# Designing a minibinder for a CYTH domain-containing protein

The target is a CYTH domain-containing protein from Bacilli bacterium.

Target sequence: MSTHIEIEFKTLLTKSEYERVQEYFNLKEIDPKKQTNVYFDTDDYFLKQRHIIVRTRLKDGSIEFTIKMKRKKGNIEINQPISEQDFQNLVNNSIIPNGVVKVALNELNITTIKVKAELTTYRYEVNYHNCLIALDESYYGDKIDYELELEVPEYDYGQKVFRELLEMFSLPHRLAKPKAIRAVEYSQQKNPS

Starting binder: MMKEEAEREAERLIREYGLENADDAAFALMVELLEEAGGDDKKRRNAVAFYVRMLIYIEKEKQ

In silico complex, binder last:
Amino acid sequence: MSTHIEIEFKTLLTKSEYERVQEYFNLKEIDPKKQTNVYFDTDDYFLKQRHIIVRTRLKDGSIEFTIKMKRKKGNIEINQPISEQDFQNLVNNSIIPNGVVKVALNELNITTIKVKAELTTYRYEVNYHNCLIALDESYYGDKIDYELELEVPEYDYGQKVFRELLEMFSLPHRLAKPKAIRAVEYSQQKNPS
Amino acid sequence: MMKEEAEREAERLIREYGLENADDAAFALMVELLEEAGGDDKKRRNAVAFYVRMLIYIEKEKQ
């Protein structure tokens, strides 16, 4: 179980912009890290309406179950490890794993959540001026997105560093919805009711 | 039950810090409860439940 504040700035990229950043940091010499997110919500999208994200993330053979709640600046993330069996029970039988995320969902009067979207990201991470750059190539349905994220220790400092990054790479700031929201909305668009 | 205690604490935070700052005060209280819990899994889960209940109350008061 872990809890932290996430403060980040992000922009969508074109493929050529992604490649410029990748080249600058010499990232083609290494393999990116693969992570697969599964996003969950109620049938009436109770969590999305309240700016709450619930997901699993498979990375490096481990599965993390997360509830992410919006703050004025950044997000609060509450994470717990889960087993492959817990994951399969959640996905196949809607059984929420025991732990802190279930406790949070119970307080919201949520006892059942279902898969709404899946998104796979190939991520490079670069330490930069006490911040963490994530350079992402993400896949959901038949869509591919490219994105630069900057996770920062403090909002005002991070905003300055992010602005300098945009200038350094001649990037327009393309406001990005969270990956979860883009994946869910794309899935809804493909399967309208 | 923790619901009643969390709601009383949320009311106190609203009075002390104002409605716009009560969310951040509730988070700070959860951090304190997590530190007090140490390695005790049940106490950590209770701290999270307490925090979420406070947030629900504070959100309702904003409406």

All structures and outcomes here are computed predictions of the interface, and none has been checked by experiment.

## The two binding helices

The first step, R53Y in helix 3 of the binder, is predicted to be damaging. Arg53 forms a salt bridge with target Glu107 and a hydrogen bond to its backbone. With tyrosine there, the binder can no longer be placed reliably, probably because a neutral ring cannot replace that charge pairing. The starting design remains the parent sequence.

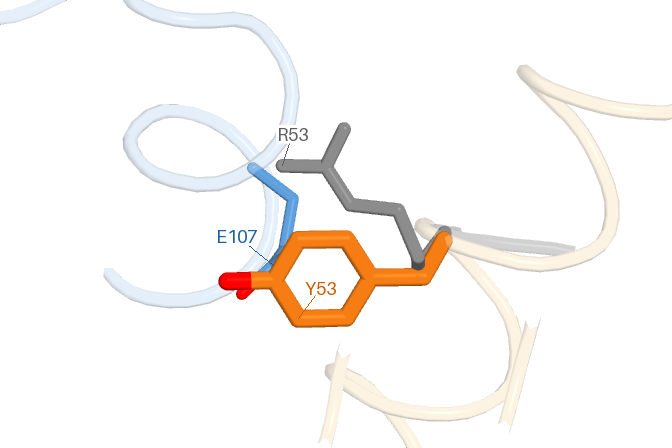
R53Y is laid onto the earlier design's pose beside target Glu107, with the old side chain gray, the new one orange and target residues blue. Here and below, any dashes link polar atoms that lie close in one sampled model; a bond that most other predictions lack is treated as absent in the text.

Step 2 makes the swap F27M in helix 2, and computed binding holds steady. Phe27 rests against target Ile5 and Ile76; methionine keeps both and also reaches Arg71. Elsewhere, binder Met30, Leu34 and Val48 gain contacts with target Ile76, Thr3 and Ala104, respectively. The aromatic ring seems dispensable, but the swap is not kept.

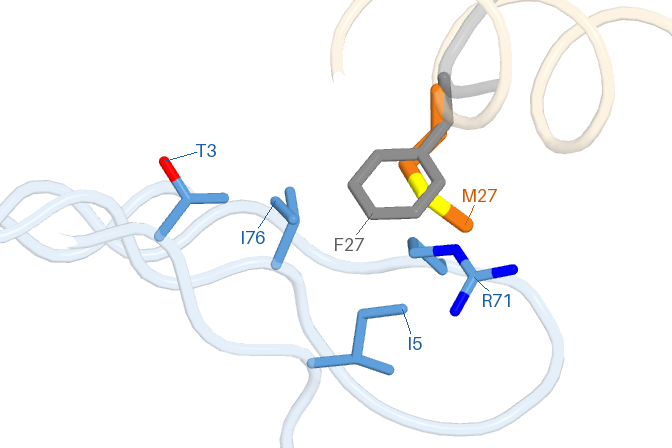
F27M is shown with target Thr3, Ile5, Arg71 and Ile76.

Step 3 pairs A49N with L55Y, both in helix 3, and is computed to be unfavorable. In the parent sequence, Ala49 sits against target Glu107 and Leu55 only grazes target Met69. The variant has no dependable bound structure. Either larger side chain might crowd the interface, and the pair is dropped.

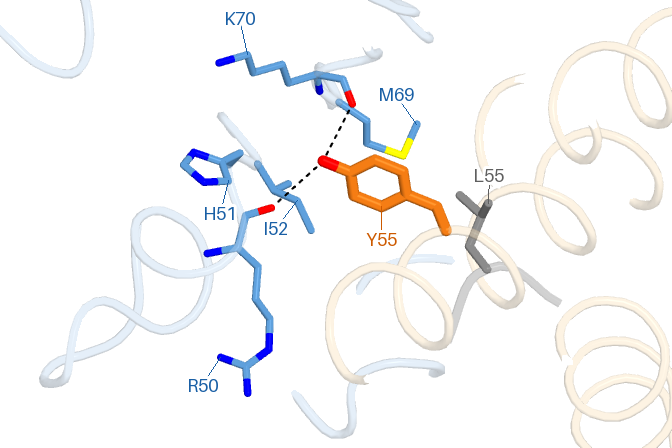
L55Y is shown near target Met69 and Lys70.

In step 4, D24E and L34V, both in helix 2, are predicted to be tolerated. Glu24 preserves the salt bridge from Asp24 to target Arg71, and its longer chain also lies along that arginine. Val34 meets target Met1 as leucine does, while binder Met30 picks up target Thr3. Each swap conserves its chemistry, which may explain the unchanged result. Neither is kept.

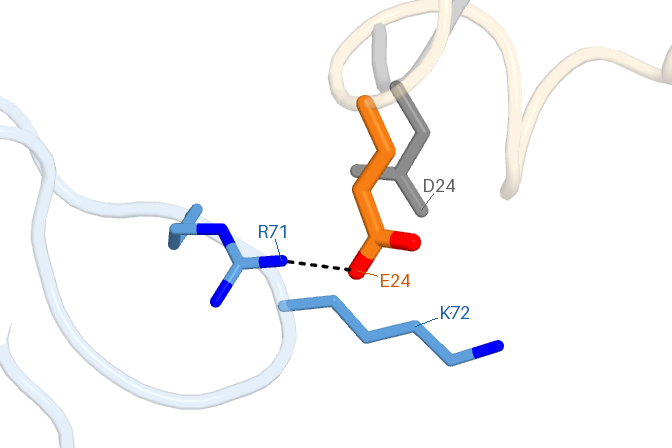
D24E is shown with target Arg71 and Lys72.

With Y51K in step 5, computed binding goes down sharply. Tyr51, in helix 3, covers target Met69 and Ile76, and the lysine variant yields no trustworthy pose. A broad ring suits those greasy side chains, whereas lysine likely offers less surface and brings a charge that is costly to bury. Tyr51 stays.

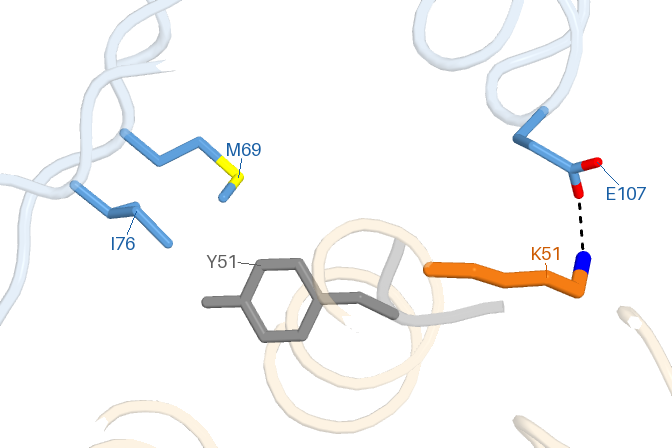
Y51K is shown with target Met69, Ile76 and Glu107.

## Helix 2 and the target's strands

Step 6, F27A, is predicted to be strongly advantageous. Alanine keeps the contact with target Ile76 and gives up Ile5. Binder Met30 now meets target Ile76 and Ile78, and binder Leu34 shifts from target Met1 to Thr3. Binder Arg44 also leaves Met1, and Glu20 loses its backbone hydrogen bond to target Lys72.

Since methionine at position 27 makes no difference, the likely lesson is size: a small residue may let helix 2 settle better against the strands. This variant becomes the parent sequence.

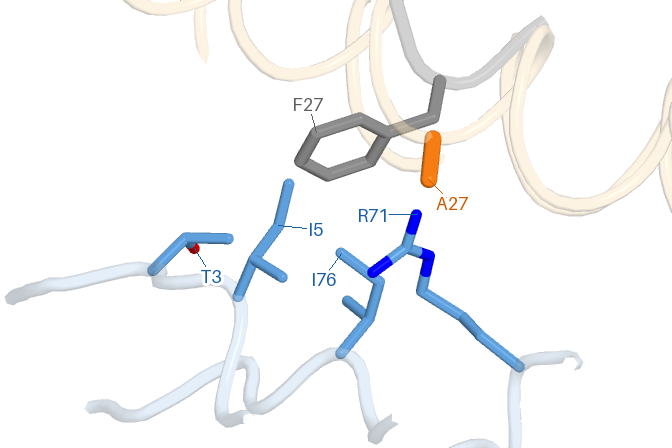
F27A is shown with target Thr3, Ile5, Arg71 and Ile76.

Step 7 tries V31F, one turn along helix 2, and computed binding is essentially unchanged. Val31 touches only target Ile5, while phenylalanine spans Thr3, His4, Ile5 and Ile76. However, binder Met30 trades target Ile76 and Ile78 for Thr3, so gains and losses may cancel. The parent sequence keeps valine.

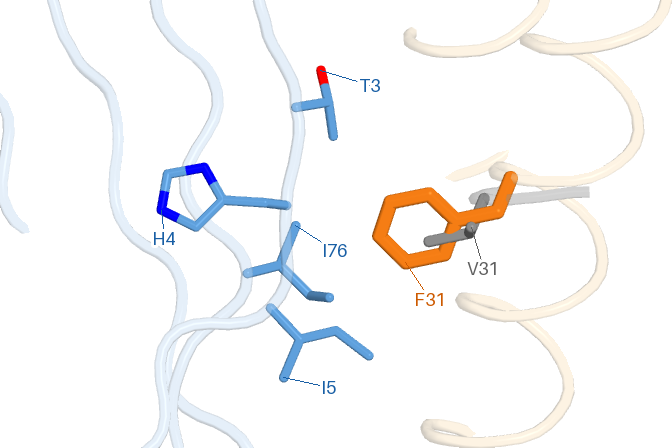
V31F is shown with target Thr3, His4, Ile5 and Ile76.

## Around target Val103, Arg71 and Lys72

The two helix 3 swaps of step 8, R45L and A49R, are computed to be highly unfavorable. Beforehand, Arg45 leans on target Val103 and Ala49 on Glu107; afterward, the binder's position is uncertain. Arginine might seem a natural partner for Glu107, but it could be too long for the space alanine occupies. The two effects cannot be separated, and both swaps are discarded.

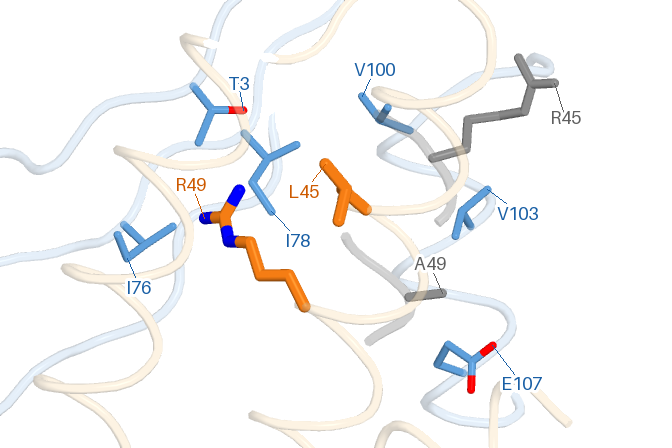
R45L and A49R are laid onto the earlier design's pose near target Val100, Val103 and Glu107.

Step 9 combines D24W with A49L, and computed binding drops steeply. No reliable complex emerges. Tryptophan cannot form the salt bridge that Asp24 makes with target Arg71, and leucine adds bulk facing target Glu107. All three variants that enlarge Ala49 fare poorly, which hints at a tight space, although each carries a second swap. The parent sequence stands.

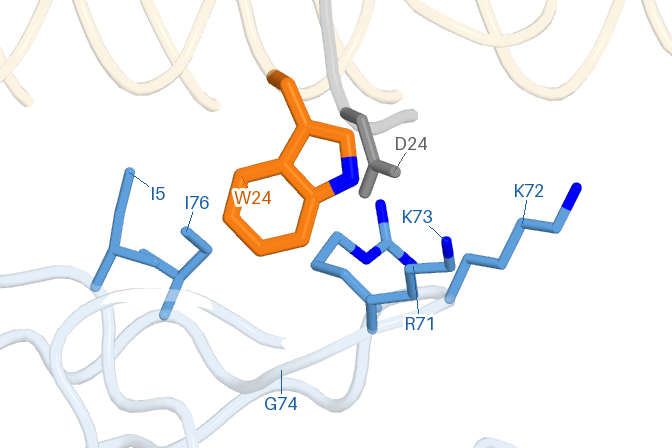
D24W is shown with target Arg71, Lys72 and their neighbors.

E20D, a swap in a binder loop, is predicted to be neutral in step 10. Glutamate and aspartate each just brush target Lys72, so shortening the side chain probably matters little at this edge. Glu20 is retained.

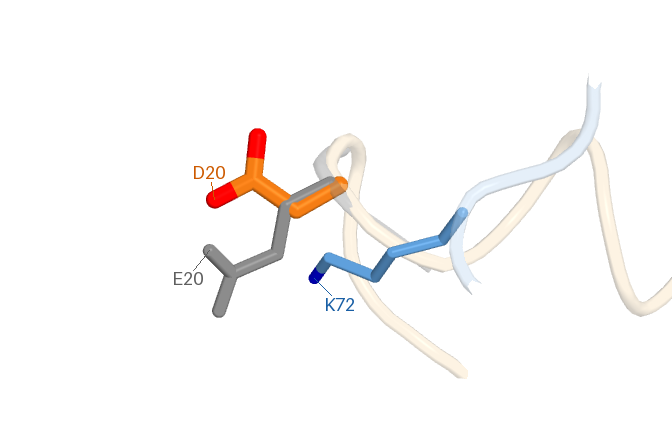
E20D is shown with target Lys72.

In step 11, R45E makes computed binding go up. Glutamate lies against target Val103 just as arginine does, and neighboring binder Arg44 regains target Met1. No new salt bridge to the target appears, so the contacts do not clearly explain the benefit of reversing this charge. R45E joins the parent sequence.

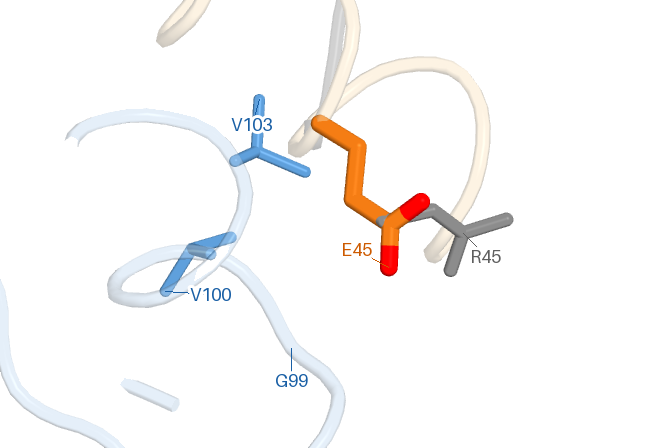
R45E is shown with target Gly99, Val100 and Val103.

## The target's N-terminal end

Step 12 introduces L34A in helix 2, which is predicted to be tolerated. Leu34 rests on target Thr3, and alanine hardly reaches it. The contact therefore seems to contribute little. With nothing gained, leucine stays.

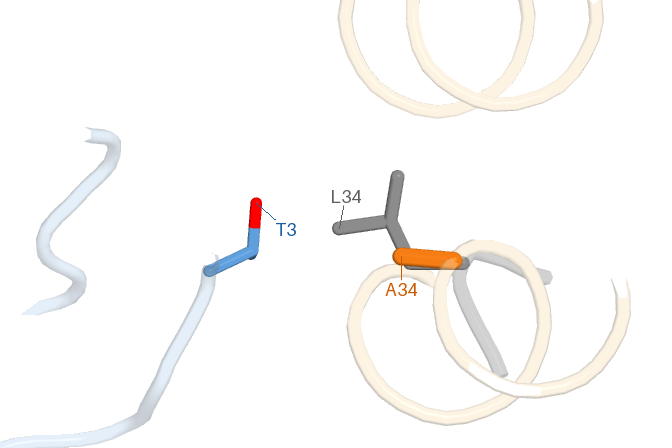
L34A is shown with target Thr3.

Computed binding stays about level with D41S in step 13. Asp41, in helix 3, makes only a glancing contact with target Met1, and serine has no consistent partner on the target. The position appears peripheral, and the swap is set aside.

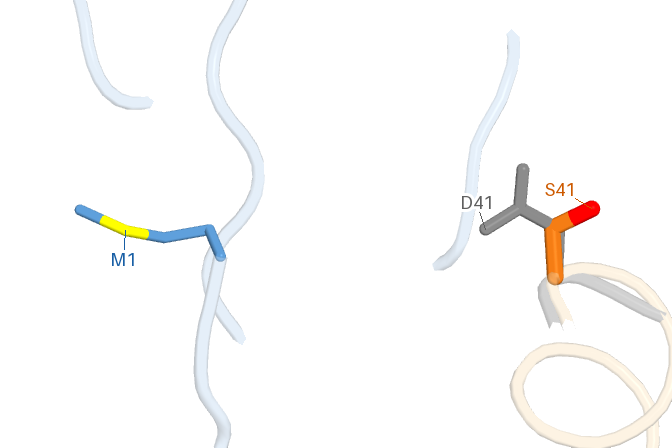
D41S is shown with target Met1.

Step 14 makes V31F together with R44Q, and the pair is computed to be favorable. Phe31 again extends the Ile5 contact of valine to target Thr3, His4 and Ile76, while binder Met30 again draws back from target Ile76 and Ile78. Gln44, in helix 3, keeps the contact that arginine makes with target Met1, and binder Leu34 now meets Met1 too.

V31F alone is neutral in step 7, but that parent sequence lacks R45E, and R44Q is never tested alone. The gain therefore belongs to the pair, and both swaps are carried forward.

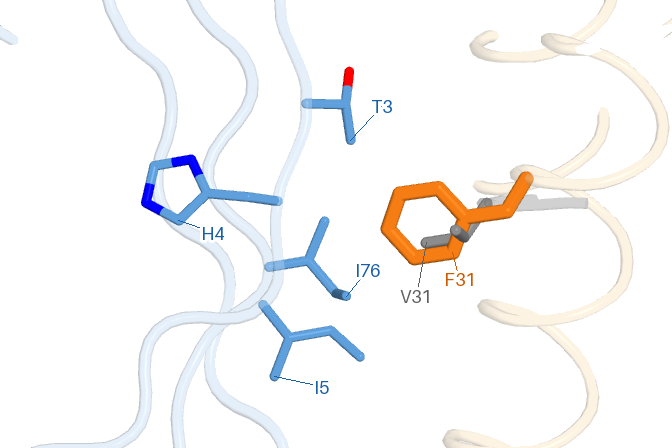
V31F is shown with target Thr3, His4, Ile5 and Ile76.

Step 15, M30N in helix 2, is predicted to be severely damaging. Met30 lightly touches target Thr3, Ile76 and Ile78, and asparagine skims only Thr3 and Ile76. Binder Phe31 also loses target Ile76, although Ala27 gains target Arg71. These changes look modest for so large an effect. Perhaps a polar amide fits poorly beside the isoleucines, or asparagine, a weak helix former, unsettles helix 2. Met30 stays.

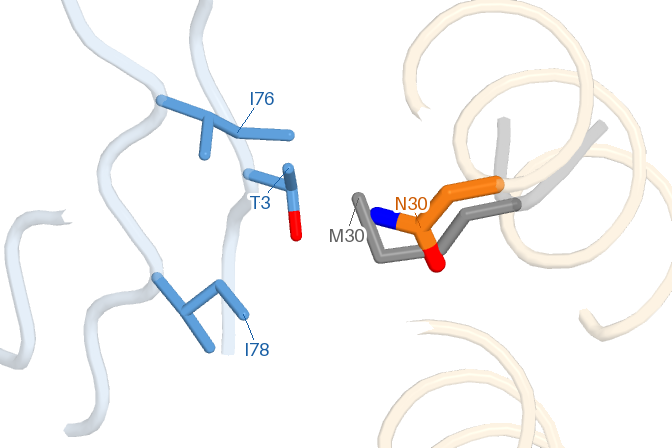
M30N is shown with target Thr3, Ile76 and Ile78.

## What the target wants from a binder

The best design comes from step 14 and carries F27A, V31F, R44Q and R45E. Its interface is modelled with confidence, and its predicted binding is far better than that of the starting design.

Final binder: MMKEEAEREAERLIREYGLENADDAAAALMFELLEEAGGDDKKQENAVAFYVRMLIYIEKEKQ

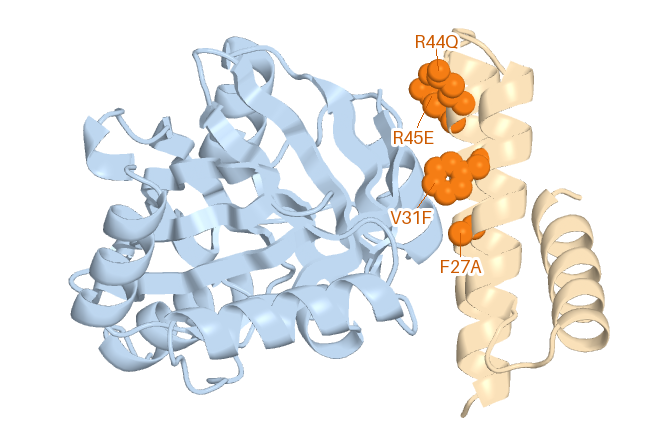
The final complex shows the target in pale blue, the binder in pale orange and the side chains that differ from the start as orange spheres.

The predictions favor a largely nonpolar interface flanked by salt bridges. On helix 3, binder Tyr51 covers target Met69 and Ile76, and Arg53 pairs with target Glu107. Binder Val48, Val52 and Ile56, never varied here, supply further nonpolar contact across target Ile78, Val100, Ala104 and Leu108. Glutamate is preferred to arginine at position 45, and a small residue is the safer choice at 49.

On helix 2, the predictions favor an acid at position 24 for target Arg71, alanine at 27 and methionine at 30. Phe31 spreads across the target's N-terminal strand, with a benefit seen only alongside Gln44 and Glu45. Binder positions 20, 34 and 41 accept the smaller residues tried.

The computed results argue against a bulky residue at 27, asparagine at 30, lysine at 51 and losing the arginine at 53. Less certainly, they also warn against enlarging Ala49 or removing the acid at 24.